Tuning a minibinder against ferritin

The target is ferritin from Spirochaetota, with this sequence: MLSQKMIDRINLQINREMYSAYLYLAMSAKMKELGYTGVGKWLTAQYHEEMFHAIKFAEYLHDQNAEVSYTKIDRPEFKEKEIKPLFQHVLAHEESVTASIREIMELAIAEKDYATQILAQWYIDEQVEEEKNAIEIIQKIDLLGNSPQGLYLLDAELGRRESSVPLDFNKI

The starting design is a 70-residue minibinder: SNNLMEGKTLEQGRQLEDIAFNIHMEFAGLYADGLADGDADPDDIADYRDVAEFVKALLDDAREFIAANQ

Structure prediction before any mutation:
């Protein structure tokens, strides 16, 4: 049975995961407006993955007979109009999410909440992948450069991404 | 004036070749599959061809750069 402190902390995390989804969807719209449809496609796929992260936490609360409480999601704020600064923002954001997931693990350890420790391990592994992906994209941006041909290859490369999560959320 | 290869090392040229090759092979494959599929959208097939052809030129540029700098 989850503590109220853990229930509140997981509900806060659901909000943070939905903010991440909202941020990436807004970034996707901006990149498509600027003609980077492949980058936009990559960011839309990330939006789907962040929504999956939010719903996975919500389903865990349901499995624990705990209340899910959806709260106001802040407006996504970003000013970047160039691909490299945008992905630097993505990396910094994922680093903040990693720190947020670690707080859940620390609370779970302190409360001897073994079920939440197992859940948090899944998210920790996911965050290692998220940060790695962002770093590798920044490295590709540096490799390909800012020539018209380099930007074309970068956009085409990122547009090859396919979603790795269910698009039908009823099947979670 | 091939801006893609300007200022690149040999190792970076090989990385660029690998990226261009993989994109080319994917879109050439999509083009071939689209020609074989009687229900495929002709605009998609044309887009696949255009991507494959453009990237092939960049792949050739990378290969020429590598040969010149070995």

All structures and outcomes described here come from computation, and none has been measured in an experiment.

What does I23Y do to the starting design? The binder's I23 sits in its first helix and rests against A156 and E157 of the target. With tyrosine there, the modelled interface deteriorates. The variant has no reliable predicted placement on the target, so its contacts cannot be read. One possibility is that a long ring with a polar tip does not fit the space that isoleucine occupies. The starting design remains the running best.

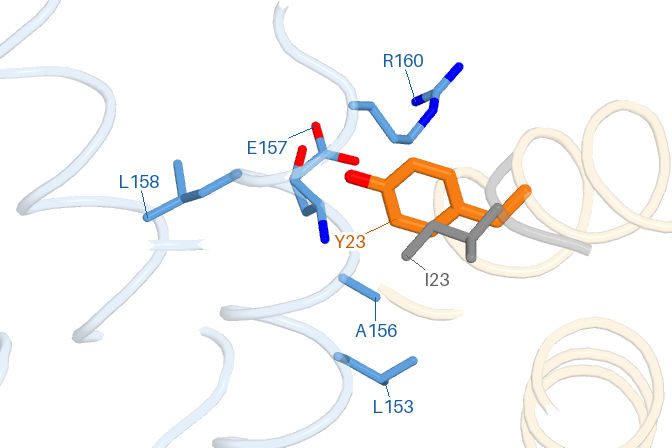
I23Y is shown with the variant laid onto the earlier design's pose, the old side chain in gray, the new one in orange and target residues L153, A156, E157, L158 and R160 in blue. Here and below, any dashes link polar atoms that lie close in one sampled model; a bond that most other predictions lack is treated as absent in the text.

How does I23F fare, again replacing the isoleucine that meets the target's A156 and E157? It is disfavored by the calculation, and I23 stays. Once more the binder cannot be placed with confidence. Phenylalanine lacks tyrosine's hydroxyl, so that group alone is unlikely to explain both results, and the bulk or flat shape of the ring is a better suspect.

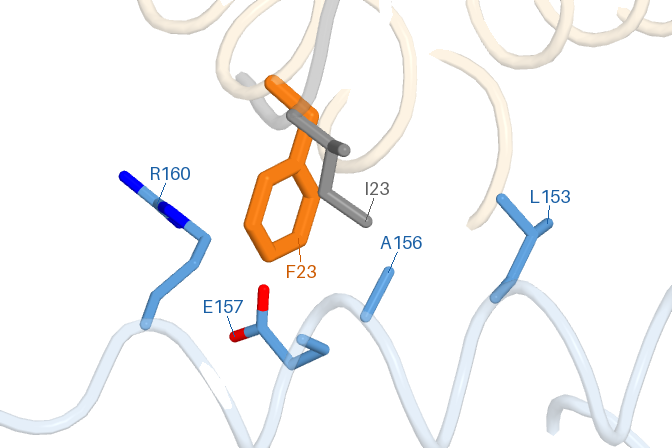
I23F is shown on the earlier design's pose, beside target residues L153, A156, E157 and R160.

What about N22E, one position earlier in the same helix? The binder's N22 only grazes the target's R160. Predicted binding is reduced, and the change is dropped. A glutamate near an arginine could in principle form a salt bridge, but this variant's pose is too uncertain to show one, and the contacts offer no explanation.

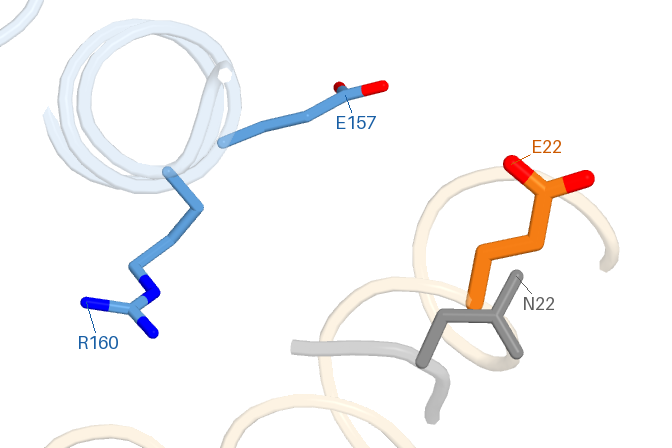
N22E appears with target residues E157 and R160.

What happens with V55A, in the binder's second helix? V55 presses against the target's L153. The modelled interface improves greatly, and this variant becomes the running best.

The alanine itself hardly reaches L153, but the whole binder shifts. Its F27 now lies against the target's A156 and R160, and its L30 also meets R160. In exchange, binder residues L4, I23 and L58 lose their close contacts with the target's L153, A156 and Q149, respectively, leaving I23 against L153 and E157. The likely reading is that valine acts as a wedge, and trimming it lets the first helix settle more fully onto the target. A smaller side chain can help through what it allows other residues to do.

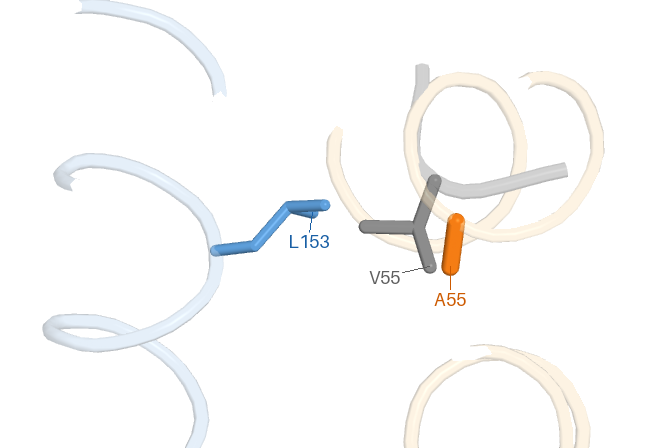
V55A is shown beside target residue L153, with the old binder laid onto the new pose.

How does I23N play out in this new pose, where the binder's I23 touches the target's L153 and E157? Predicted binding is sharply reduced, so the round leaves the running best alone. No dependable pose emerges. Asparagine is close to isoleucine in size but polar, and an amide is a poor partner for a leucine side chain. Together with the aromatic changes, this suggests that the position needs both a nonpolar surface and a particular shape.

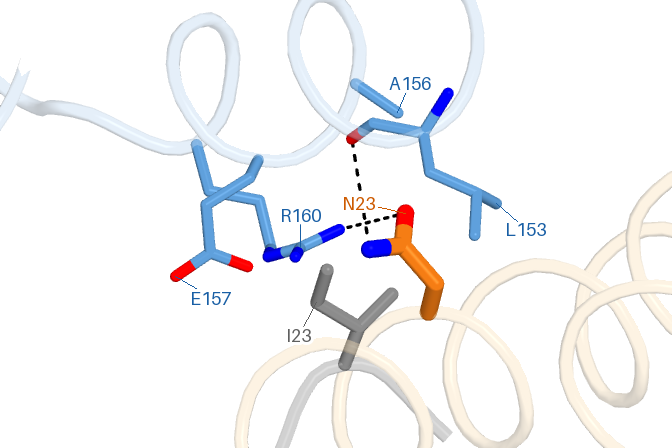
I23N is drawn among target residues L153, A156, E157 and R160.

What does E26Q do? E26, in the binder's first helix, lies along the target's R160 and forms a salt bridge with it. Predicted binding is essentially unchanged, and the running best keeps E26. Glutamine loses the salt bridge but still rests against the arginine. The charge pairing therefore seems to add little, perhaps because water competes for both partners, while a side chain of similar shape preserves the rest of the contact.

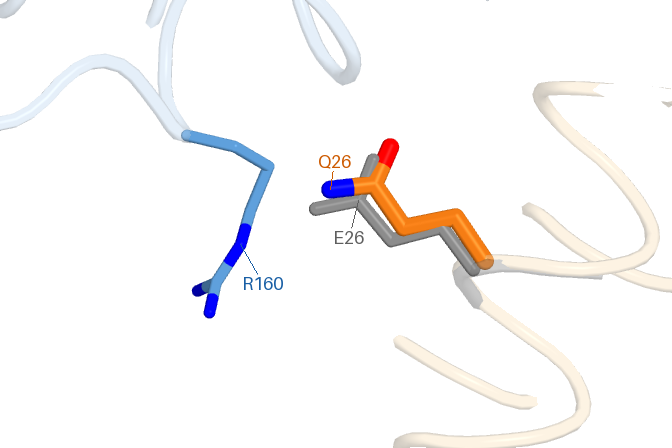
E26Q is shown next to target residue R160.

What comes of I23V, which takes one carbon from the binder side chain lying against the target's L153 and E157? The calculation strongly disfavors it, and isoleucine is retained. Valine still touches L153 and E157 and also reaches A156. Elsewhere, the binder's I19 picks up the target's L153 and E157, and its F54 picks up Q149. However, the binder's Q15 comes away from the target's L143, and both F27 and L30 lose their hold on the target's R160. Isoleucine may act as a spacer that sets how the first helix lies, which would explain why larger, smaller and polar replacements all fall short.

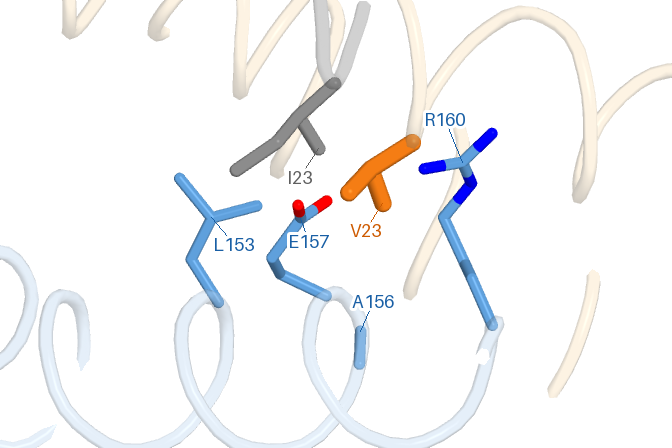
I23V appears with target residues L153, A156, E157 and R160.

And D47W, in the binder's second helix? The aspartate makes only glancing contact with the target's Y152. The modelled interface holds about level, so the change is not carried forward. Tryptophan forms a hydrogen bond to Y152 and leans on the target's A156, yet these contacts bring no net gain. The cost of accommodating such a large ring may offset them.

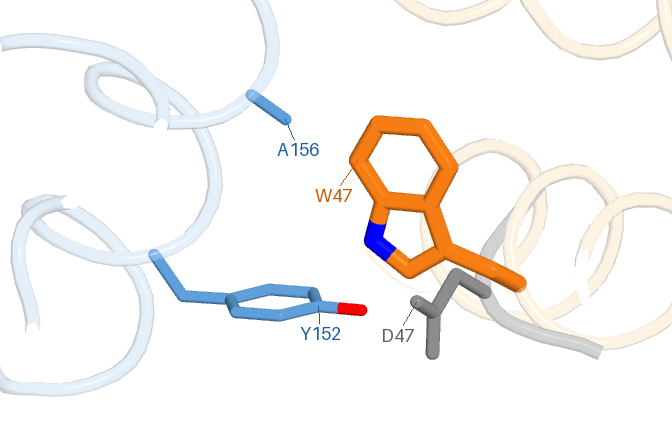
D47W is drawn with target residues Y152 and A156.

What is the effect of L4Y, in the loop near the start of the binder? L4 lightly brushes the target's L144, S147 and G150. This round reduces predicted binding, and L4 stays. The tyrosine sits against G150 and makes hydrogen bonds to S147 and to the backbone of G150, so the contacts alone do not explain the loss. Polar groups must give up water to pair with each other, and these bonds may not repay that cost.

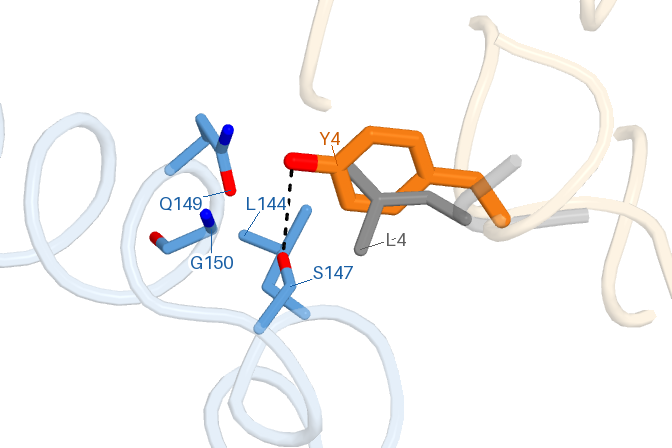
L4Y is shown near target residues L144, S147, Q149 and G150.

How does the design respond to F27K? Since V55A, this phenylalanine in the binder's first helix has covered the target's A156 and R160. The modelled interface deteriorates severely, and the change is discarded. Lysine finds no lasting contact with the target, and the binder's L30 also loses R160. An aromatic ring suits the methyl group of alanine and the flank of arginine, whereas lysine probably gives up that fit while bringing a positive charge close to another one.

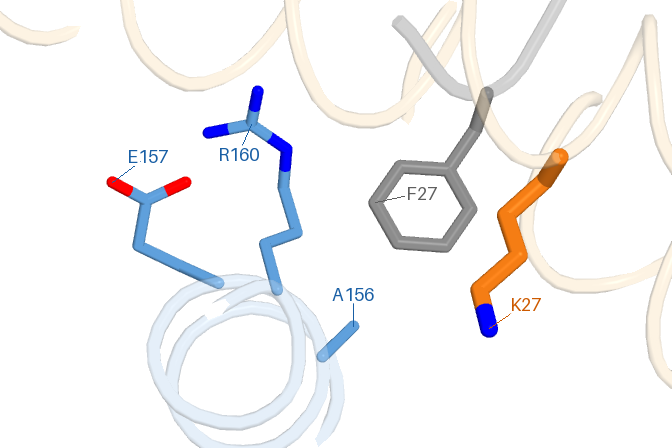
F27K appears beside target residues A156, E157 and R160.

What does D47F bring, at the binder aspartate that just skims the target's Y152? Predicted binding is improved, and the running best is now D47F/V55A. The phenylalanine nestles against the target's Y152 and A156, a patch well suited to a nonpolar ring. Tryptophan reaches the same residues without a benefit, so the gain plausibly depends on the more compact ring covering this patch with less strain.

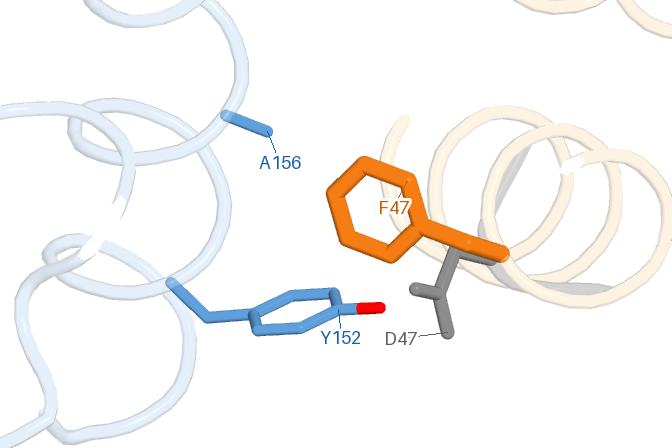
D47F is shown with target residues Y152 and A156.

What about I19E? I19 belongs to the binder's first helix and rests against the target's K140. The change is disfavored by the calculation, and I19 is kept. Glutamate stays in contact with K140 and forms a salt bridge to it, while the binder's L4 draws closer to the target's L144 and S147. Isoleucine's nonpolar contact may be worth more than the charge pair, especially if the glutamate has to shed water to make it.

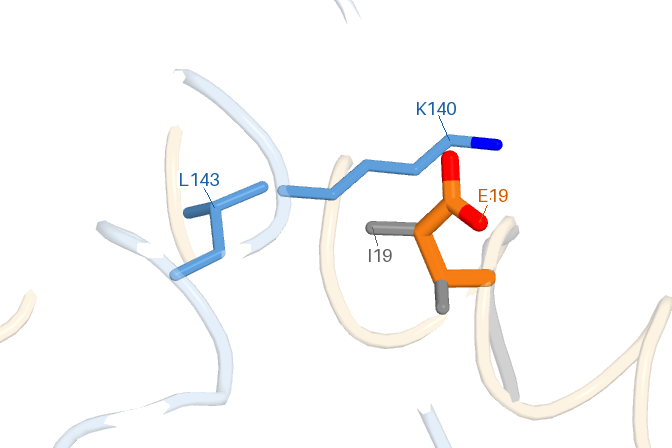
I19E is drawn beside target residues K140 and L143.

Where does A32D leave the design? A32 is in the binder's first helix and has no consistent contact with the target. Predicted binding stays about the same, and the running best keeps its alanine. The aspartate does not engage the target either, so the position probably lies far enough from the interface to tolerate a charge.

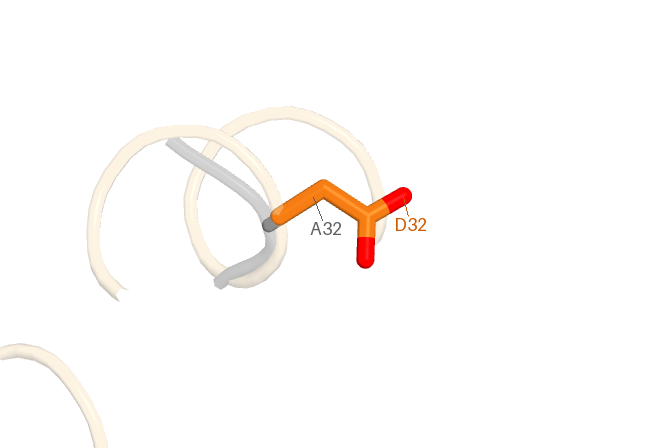
A32D is shown with no target residue close enough to be drawn.

How does L4M compare with the running best, whose loop leucine makes light contact with the target's L144, S147 and G150? The calculation has no clear preference, so L4 remains. Methionine brushes the same residues, along with the target's Q149, without settling firmly on any. This loose site appears to accept either flexible nonpolar chain more readily than tyrosine's rigid ring.

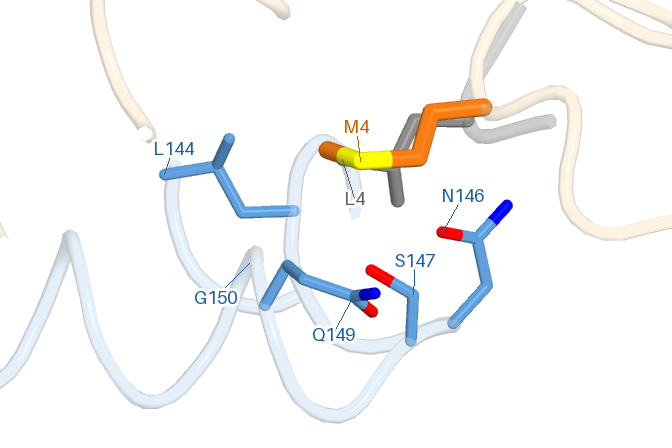
L4M appears among target residues L144, N146, S147, Q149 and G150.

What follows from Y48I? Y48, in the binder's second helix, makes no sustained contact with the target. The modelled interface deteriorates, and tyrosine is retained. Isoleucine also stays clear of the target, and the binder's L4 moves against the target's L144 and S147, none of which accounts for the result. Y48 might support the binder's own fold, but that is only an inference.

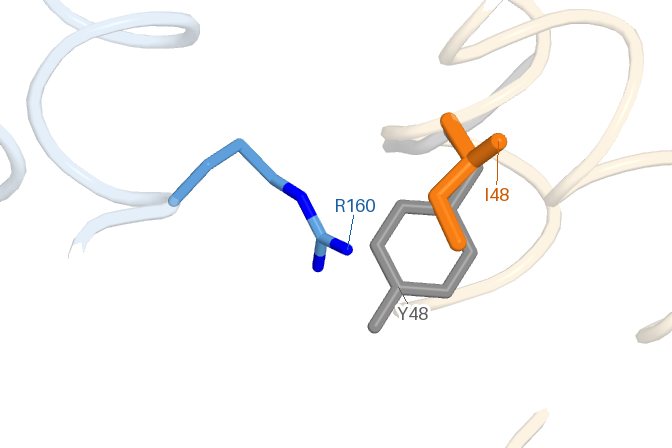
Y48I is shown with target residue R160.

What does F54T do? In the running best, F54 in the binder's second helix lies against the target's Q149, Y152 and L153. The calculation favors the change, and it joins the running best. Threonine keeps all of those partners despite its smaller size. The binder's A55 now sits snugly on L153, and its L4 on the target's L144 and S147. The same L4 contacts appear in disfavored variants, so they are unlikely to be the whole reason. More plausibly, removing bulk lets the second helix approach L153 more closely.

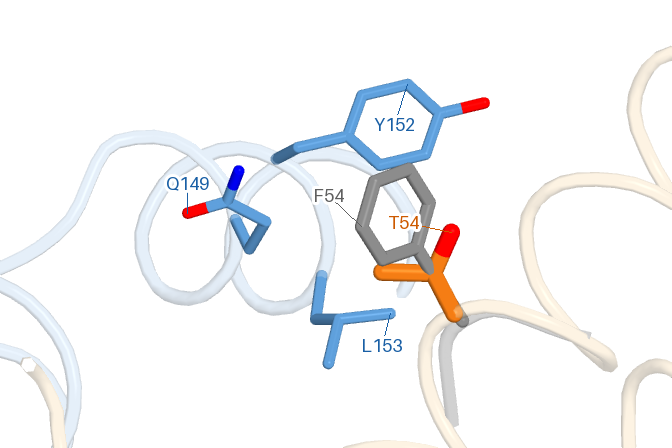
F54T is drawn with target residues Q149, Y152 and L153.

The best design overall is D47F/F54T/V55A, with a confidently modelled interface and predicted binding that is greatly improved over the start. Its sequence is: SNNLMEGKTLEQGRQLEDIAFNIHMEFAGLYADGLADGDADPDDIAFYRDVAETAKALLDDAREFIAANQ

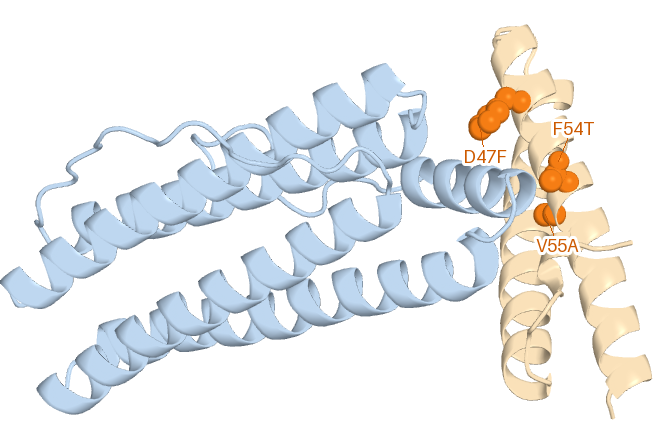
The whole final complex is shown with the target in pale blue, the binder in pale orange and the side chains that differ from the start as orange spheres.

Against this ferritin, the predictions favor a binder that lays two helices closely over the target's surface from L143 to R160. On the binder's first helix, they favor isoleucine at 23 against the target's L153 and E157, and phenylalanine at 27 over A156 and R160. The binder's L30 and either glutamate or glutamine at 26 also flank R160, and isoleucine is preferred to glutamate at 19. On the second helix, they favor phenylalanine at 47 against the target's Y152 and A156, with small side chains near L153: threonine at 54 and alanine at 55.

Other contacts complete the model, although no round tests them. The binder's K8, Q12, Q15 and L16 surround the target's L143, its D50 and V51 meet Y152, and its L58 meets L153.

The calculations argue against aromatic, polar or shorter replacements at binder position 23, lysine at 27, glutamate at 19 or 22, isoleucine in place of Y48, and tyrosine at 4, where leucine and methionine serve about equally. An added hydrogen bond or salt bridge is not enough to improve predicted binding in these rounds. What the predictions reward is a close, largely nonpolar fit, with rings beside the target's A156 and room left for its L153.